# Designing a minibinder against an Hpt domain-containing protein from Sphingopyxis

Target, the Hpt domain-containing protein: MSRDLRVAFIESARELADLMRRARCDANWLVAAERLKSLSATFGIIPLIQLAEEAMSGVPGDPVVLREINALVESID

Starting binder: MSALEIARKLIRQIEQNFTDIMKKVKSEEAAEEFYDIALKALDATQKAAEKALDEDITEEDLKIVLSEVKIAKKKIKKLYKKAIKKIKKKKKKQ

This is the structural model for those sequences.
Amino acid sequence: MSRDLRVAFIESARELADLMRRARCDANWLVAAERLKSLSATFGIIPLIQLAEEAMSGVPGDPVVLREINALVESID
Amino acid sequence: MSALEIARKLIRQIEQNFTDIMKKVKSEEAAEEFYDIALKALDATQKAAEKALDEDITEEDLKIVLSEVKIAKKKIKKLYKKAIKKIKKKKKKQ
């Protein structure tokens, strides 16, 4: 995967994580988490798929899961 | 969720991911790389629906999936060409 494509992925993942952080209702949290799962699956980032799935099945707004997602996204760069 | 609904959701997700990434790529190489990935993902979705025929989806449902894959391919091709044009324009301004 080219460096430019990796950067584009990281930027998209950051935006989806920010949507999760700003979600005002459970539905918005779930939509953003599912989009993050889909994006991560397209790029084959297994740990991020797993965190997104945890976010979807757990408590909407979970600050622990969100912190883990942000940390992982920043480590991929 | 029905097999038809699953396939339609996958198609929309592929299209959404493509749209988001094309807004961010800065090179023709990266745009083309992801365009190939998106086309392959749409083909895989179609193939999965074809394998599910007569067990999990009807012939009518398969026709819907085939039509939506075709529409999605046209849309991502348009987005890809727009992204390439934007990238080329930025290079000439430099």

Every structure here is modelled, and every effect reported rests on an interface score computed from a predicted structure; nothing has been measured.

## K26S and A30G

Two changes come together near the turn between the binder's helices. Lys26, in the loop, makes a hydrogen bond through its backbone to the target's Asp4. Ala30, early in the second helix, rests against the target's Asp4 and Leu5. K26S shortens the first side chain, and A30G removes the second.

This design scores level with the starting design, which remains the best design so far. Ser26 keeps the backbone hydrogen bond and adds one from its side chain to Asp4, while the binder's Ser27 now also sits against Asp4. Gly30 has only slight contact with the target's Ser2, Asp4 and Leu5. The gain in polar contact may offset the lost methyl group, though the pair cannot be separated.

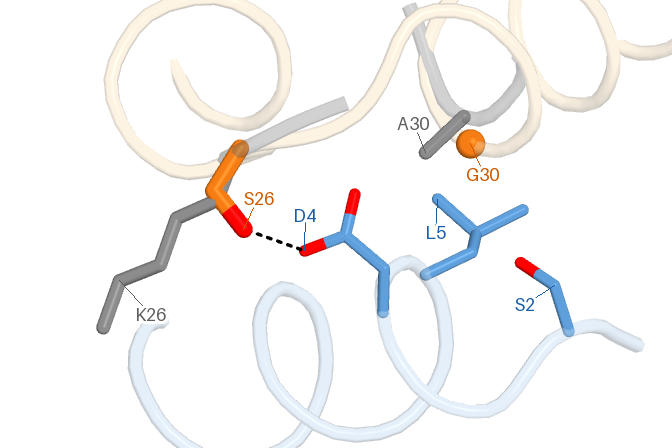
K26S and A30G beside the target's Ser2, Asp4 and Leu5, with the old side chains in gray, the new ones in orange and the target's residues in blue. Dashes in these pictures mark polar contacts in a single prediction; the text counts only contacts that most of the models share.

## I21L and K26E

Ile21 lies on the first helix, against the target's Ala8, Leu39 and Phe43. I21L keeps it greasy but changes its shape. K26E, in the loop, reverses the charge of the residue whose backbone bonds to the target's Asp4.

The design ranks far lower than the starting design, which is kept. The model gives no trustworthy placement for either new residue, so there are no new contacts to read. A negative Glu26 near the negative Asp4 is a plausible source of trouble, but this design alone cannot say which change matters.

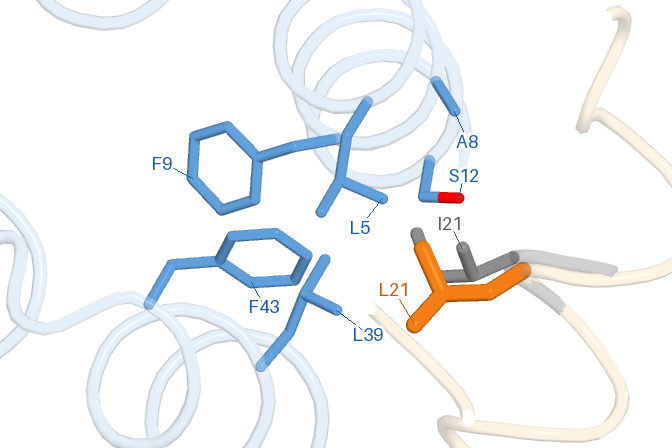
I21L laid onto the earlier design's pose, near the target's Leu5, Ala8, Phe9, Ser12, Leu39 and Phe43.

## Q16R and A30L

Gln16, on the first helix, rests against the target's Arg35, and Q16R puts a positive charge there. On the second helix, A30L enlarges the small residue that sits against the target's Asp4 and Leu5.

Far below the starting design is where this one scores, and neither change is carried forward. The predicted complex is too uncertain to show what Arg16 or Leu30 would touch. Like charges at Arg35 and extra bulk beside Leu5 are both reasonable suspects; the result does not choose between them.

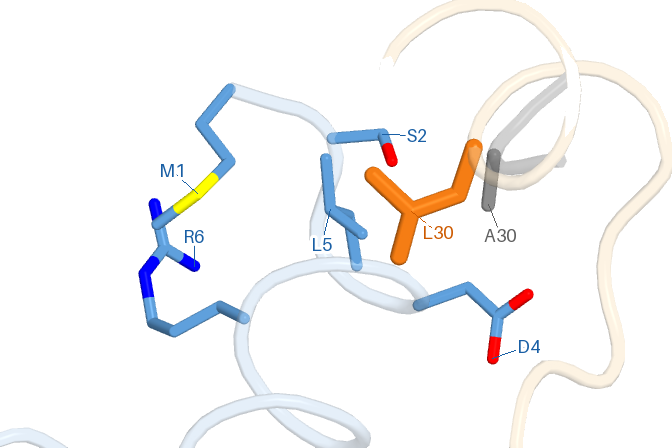
A30L laid onto the earlier design's pose, near the target's Met1, Ser2, Asp4, Leu5 and Arg6.

## N17M

Asn17 sits midway along the first helix. It hydrogen-bonds to the target's Ser38 and Thr42 and also lies against Leu39. N17M swaps this polar side chain for a longer, greasy one.

The design ranks far lower, and the starting design stays in place. No reliable pose emerges, so Met17 has no contacts to report. Methionine cannot replace asparagine's side-chain hydrogen bonds, which probably contributes to the fall.

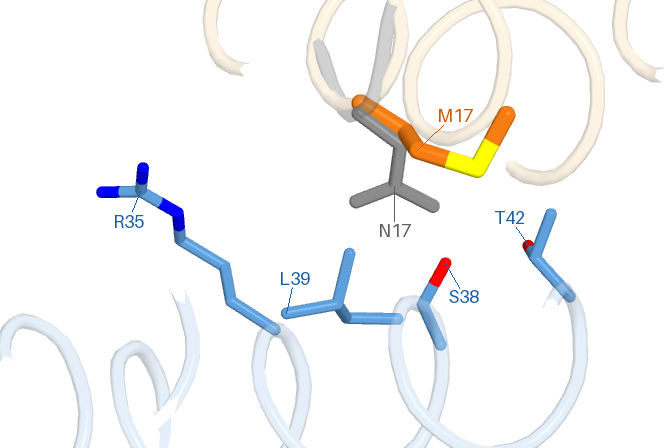
N17M laid onto the earlier design's pose, near the target's Arg35, Ser38, Leu39 and Thr42.

## K9R

Lys9, near the start of the first helix, lies against the target's Glu34 and forms a salt bridge with it. K9R exchanges one positively charged side chain for another.

There is no real difference in score, and the starting design remains the reference. Arg9 keeps the salt bridge to Glu34, although the broader packing is no longer seen. Preserving the charge pairing likely explains why so little changes.

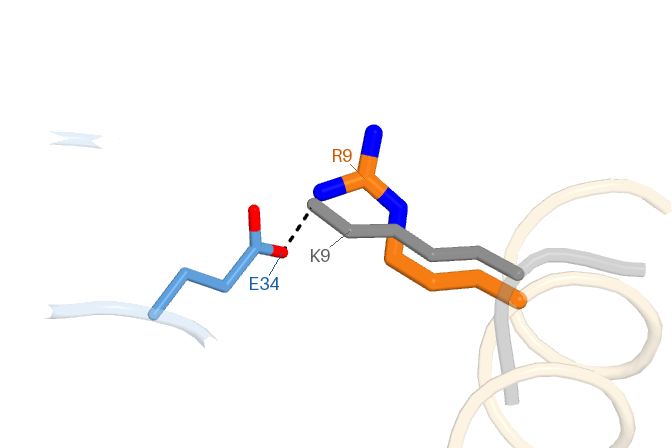
K9R facing the target's Glu34.

## K9W and E33Y

Here the same Lys9, paired with the target's Glu34, becomes a large aromatic through K9W. The second change, E33Y, falls on the second helix. Glu33 rests against the target's Met1 and Leu5, and its side chain hydrogen-bonds to both the backbone and the side chain of Ser2.

This design scores far below the starting design, so both changes are dropped. The model is unsure how the partners would meet, and no contacts can be assigned to Trp9 or Tyr33. Both changes remove a charge from a polar contact, a likely cost, but their separate shares are unknown.

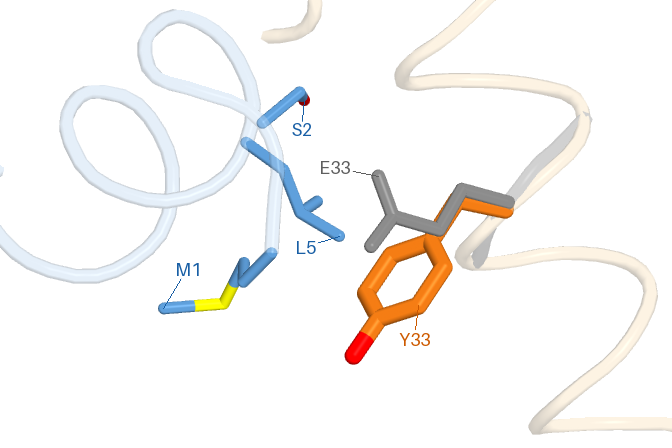
E33Y laid onto the earlier design's pose, near the target's Met1, Ser2 and Leu5.

## Q13R

Gln13 is on the first helix, against the target's Ser38. Q13R makes the side chain longer and positively charged.

The design ranks far lower than the starting design, which again stays. Arg13 does find partners: it hydrogen-bonds to the target's Ser38 and Thr42 and still touches Ser38. Yet the whole pose shifts, the binder's Lys9 loses its salt bridge to Glu34, and Asn17 loses its hydrogen bond to Thr42. The longer side chain may gain its own contacts by displacing its neighbors' better ones.

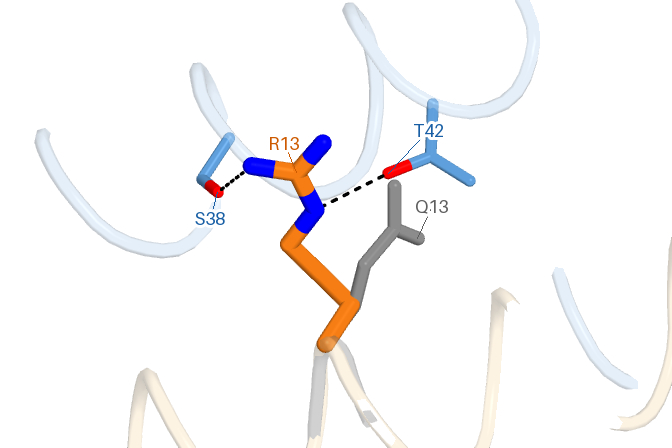
Q13R near the target's Ser38 and Thr42, with the old binder laid onto the new pose.

## D20R and E29K

Asp20, on the first helix, forms a salt bridge with the target's Arg35. D20R reverses its charge. E29K reverses another charge at the start of the second helix, where Glu29 makes only marginal contact with the target's Ser2.

The result scores below the starting design, a plain loss rather than a collapse, and neither change is kept. Arg20 forms a new salt bridge with the target's Glu15 and sits against Ser12 and Leu16, but it also lies close to the like-charged Arg35. Lys29 still meets Ser2 only lightly, and the binder's Glu33 loses its contact with Met1. Giving up attraction to Arg35 for repulsion is the likelier cost, though E29K is not tested apart.

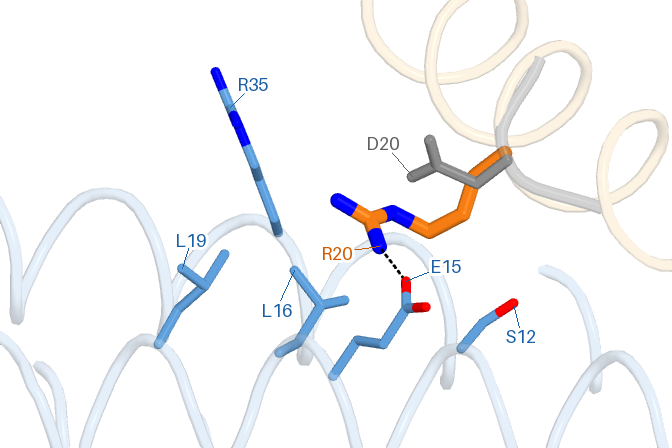
D20R near the target's Ser12, Glu15, Leu16, Leu19 and Arg35.

## K9R and Q13N

K9R returns, again replacing the lysine that pairs with the target's Glu34. With it comes Q13N, which shortens the side chain resting against the target's Ser38 while keeping its amide.

This design ranks higher than the starting design and becomes the best design so far, so Arg9 and Asn13 are both carried forward. Arg9 holds the salt bridge to Glu34. Asn13 now lies against Arg35, and the binder's Asn17 trades its hydrogen bonds to Ser38 and Thr42 for others to Arg35, both backbone and side chain. Ile37, on the second helix, gains contact with Thr42. Since K9R alone made no difference, the gain seems to need Q13N, alone or in combination; the shorter side chain may let its neighbors settle differently.

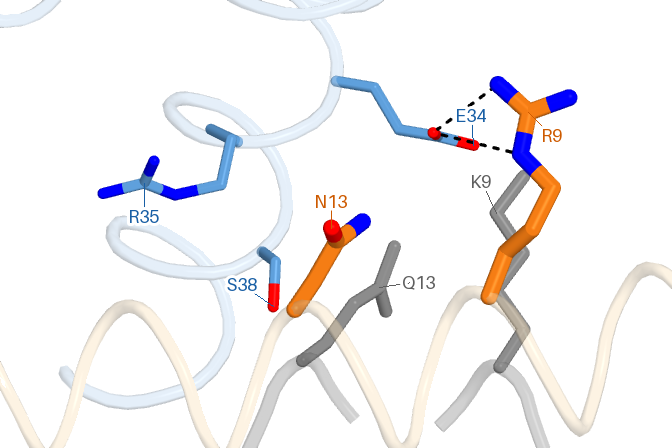
K9R and Q13N near the target's Glu34, Arg35 and Ser38.

## I21L

I21L is now tried by itself, on the design carrying Arg9 and Asn13. Ile21 still sits against the target's Ala8, Leu39 and Phe43.

The two designs score about the same, and isoleucine is retained. Leu21 touches Ala8, Phe9, Ser12 and Phe43, giving up Leu39, while the binder's Phe34 loses contact with Thr42. One greasy side chain of equal size apparently substitutes for the other. That shifts suspicion for the earlier I21L and K26E failure towards K26E, although the background has changed.

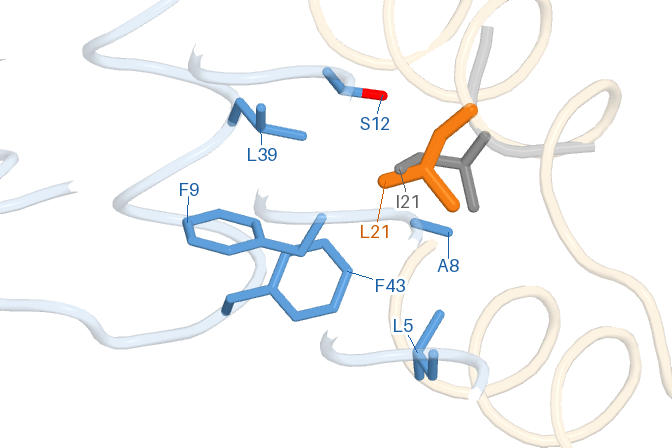
I21L near the target's Leu5, Ala8, Phe9, Ser12, Leu39 and Phe43.

## K24W and F34L

Lys24, towards the end of the first helix, lies against the target's Ala8, Glu11 and Ser12 and forms a salt bridge with Glu15. K24W makes it a bulky aromatic. Across on the second helix, F34L trims Phe34, which rests against the target's Leu5, Thr42 and Phe43.

The design ranks far lower than the best design so far, and both changes are discarded. Trp24 still covers Ala8, Glu11 and Glu15 but has no charge to offer Glu15; the binder's Lys23 forms a salt bridge there instead. Leu34 reaches only Leu5. A lost charge pairing and a smaller greasy contact may both contribute, with no way to divide the blame.

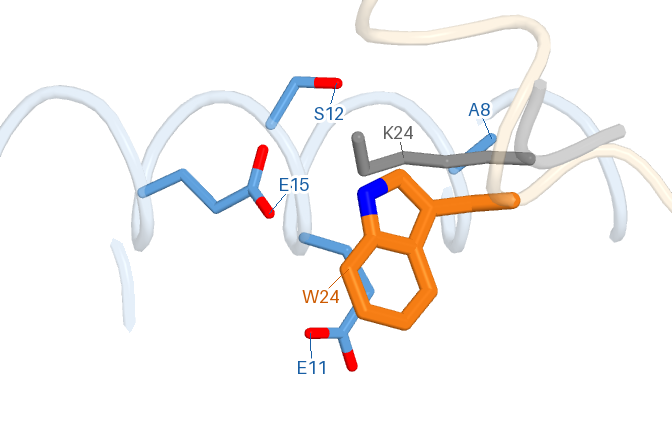
K24W near the target's Ala8, Glu11, Ser12 and Glu15.

## N17M again

The methionine change is repeated in the new background, where Asn17 hydrogen-bonds to the backbone and side chain of the target's Arg35 and lies against Leu39.

Once more the score falls far below that of the best design so far, which is unchanged. This time the contacts are visible: Met17 rests against Ser38, Leu39 and Thr42, and the binder's Ile37 loses Thr42. Greasy contact increases, but the hydrogen bonds to Arg35 disappear, and that loss is probably the more important.

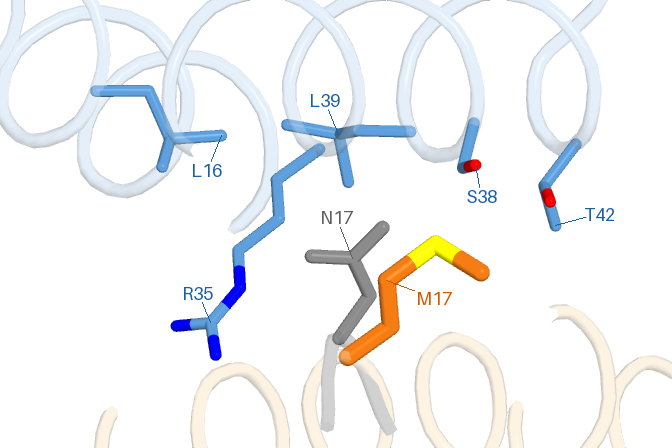
N17M near the target's Leu16, Arg35, Ser38, Leu39 and Thr42.

## N17A

N17A tests the same position with a small side chain, again in place of the asparagine that hydrogen-bonds to the target's Arg35 and touches Leu39.

It ranks lower than the best design so far, clearly but less severely than methionine did. Asparagine stays. Ala17 touches Leu39 and Thr42. Nearby, the binder's Asn13 gains a hydrogen bond to Ser38 and Ile21 reaches Phe9, but Ile37 loses Thr42 and Lys23 comes close to the like-charged Arg35. Alanine, like methionine, cannot make the side-chain hydrogen bonds, which fits a loss in both cases.

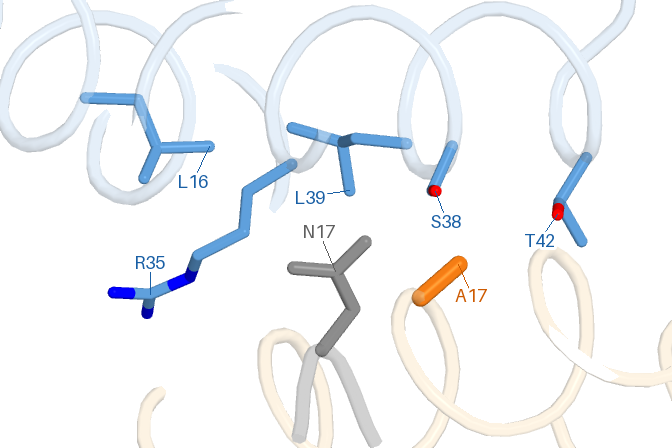
N17A near the target's Leu16, Arg35, Ser38, Leu39 and Thr42.

## A30I

Ala30 is changed alone here. It sits early in the second helix against the target's Asp4 and Leu5, and A30I gives it a larger, branched side chain.

The design scores far below the best design so far, so alanine remains. The prediction offers no dependable pose from which to read Ile30's contacts. Extra bulk is the likely problem, in keeping with the poor result when A30L was paired with Q16R.

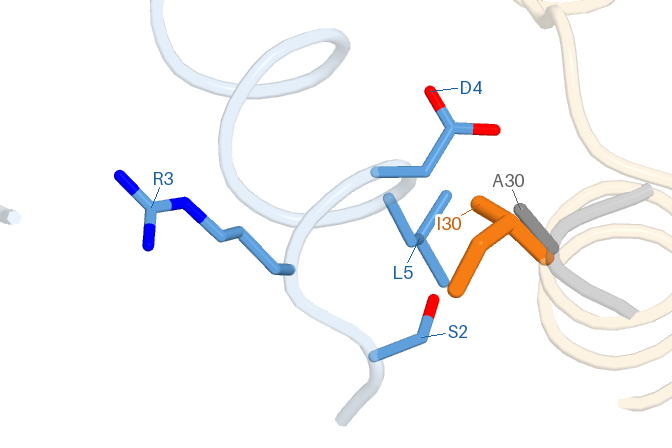
A30I laid onto the earlier design's pose, near the target's Ser2, Arg3, Asp4 and Leu5.

## E33F

Glu33, on the second helix, still touches the target's Met1 and Leu5 and hydrogen-bonds to the backbone and side chain of Ser2. E33F replaces it with a wholly greasy aromatic.

A far lower rank follows, and glutamate is kept. Phe33 cannot be placed with confidence. Its side chain has no means of hydrogen-bonding to Ser2, a probable reason for the drop.

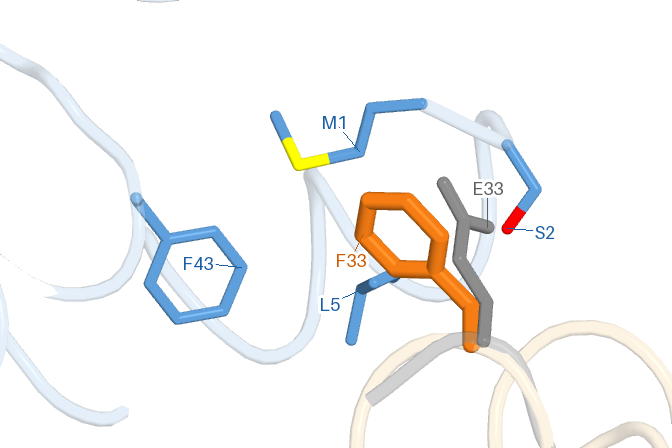
E33F laid onto the earlier design's pose, near the target's Met1, Ser2, Leu5 and Phe43.

## L10E

Leu10, near the start of the first helix, has only glancing contact with the target's Ser38. L10E gives it a polar, negatively charged side chain.

The design scores above the best design so far and takes its place, carrying Glu10 alongside Arg9 and Asn13. Glu10 hydrogen-bonds to Ser38. A polar side chain can use this serine in a way leucine cannot, which probably helps.

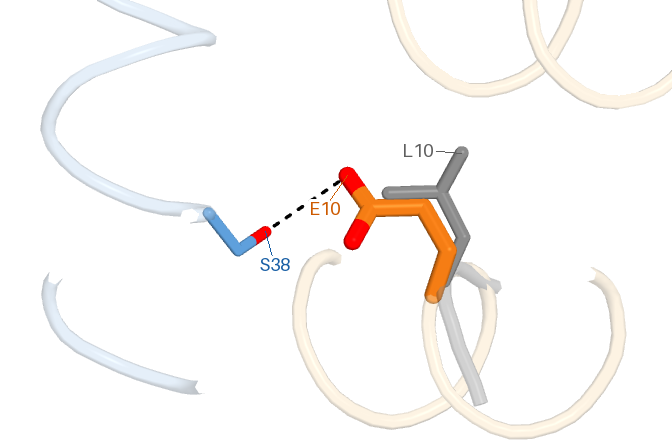
L10E near the target's Ser38.

## R9Y

Arg9, inherited from the earlier K9R change, forms a salt bridge with the target's Glu34. R9Y replaces it with an uncharged aromatic.

This ranks far lower than the best design so far, and arginine stays. Tyr9 rests against Glu34 without a salt bridge. The binder's Glu10 loses its hydrogen bond to Ser38, Asn13 leaves Arg35, and Asn17 now bonds to Ser38 but no longer to the backbone of Arg35. Losing the positive charge opposite Glu34 is the simplest explanation.

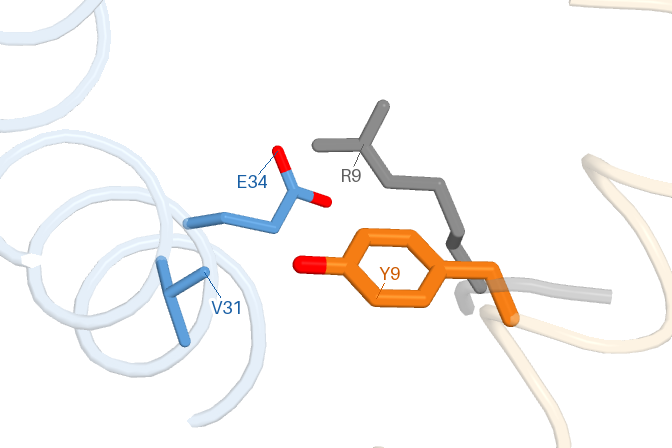
R9Y near the target's Val31 and Glu34.

## I37L

Ile37 lies on the second helix, against the target's Thr42. I37L keeps the side chain's size and greasy character but alters its branching.

The new design ranks higher than the best design so far and replaces it, with Leu37 carried forward. Leu37 now sits against Phe43, while the binder's Ala41 takes up contact with Thr42. Spreading greasy contact over both target residues may help, though so small a rearrangement does not fully explain the gain.

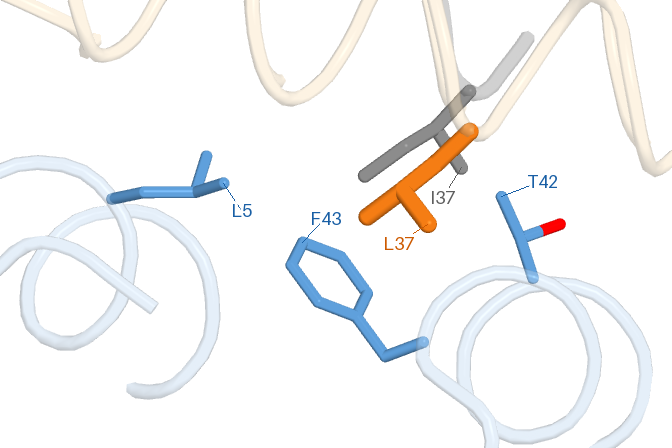
I37L near the target's Leu5, Thr42 and Phe43.

## The final design

The last design is the best overall. It carries K9R, L10E, Q13N and I37L, and it scores far above the starting design, with a confidently predicted interface.

Final binder: MSALEIARREIRNIEQNFTDIMKKVKSEEAAEEFYDLALKALDATQKAAEKALDEDITEEDLKIVLSEVKIAKKKIKKLYKKAIKKIKKKKKKQ

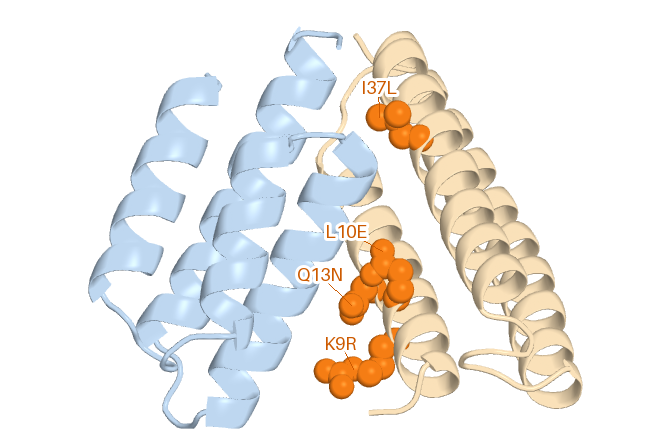
The whole final complex, with the target in pale blue, the binder in pale orange and the side chains that differ from the start as orange spheres.

## What this target wants from a binder

The predictions favor a binder that matches the target's charges and reserves greasy side chains for its greasy patch. On the first helix, position 9 needs a positive charge opposite the target's Glu34: lysine and arginine score alike, while tyrosine fares badly. Position 10 benefits from glutamate, which can hydrogen-bond to Ser38. Position 13 appears to suit a short amide such as asparagine, though that change was only tested with K9R; long, charged arginine is best avoided.

Position 17 wants asparagine. Both alanine and methionine lose its side-chain hydrogen bonds and score lower, even where greasy contact remains. Aspartate at 20 suits the target's Arg35, and reversing its charge is unpromising, with the caution that E29K came along. Lys24 pairs well with Glu15, but its replacement was tested only together with F34L.

The greasy patch around the target's Ala8, Leu39, Thr42 and Phe43 accepts either isoleucine or leucine at 21 and favors leucine at 37. Phe34 covers part of the same surface and is a sensible residue to keep, though its own importance is not isolated.

Near the target's first residues, position 30 should stay small. Isoleucine fails there alone, and glycine is tolerated alongside K26S. Glu33 should keep its hydrogen bonds to Ser2; phenylalanine is strongly disfavored, and tyrosine did poorly in company with K9W. In the loop, the backbone bonds from positions 26 and 27 to Asp4 are worth preserving, and a negative side chain at 26 looks risky. Above all, the predictions advise against trading a matched polar contact for bulk.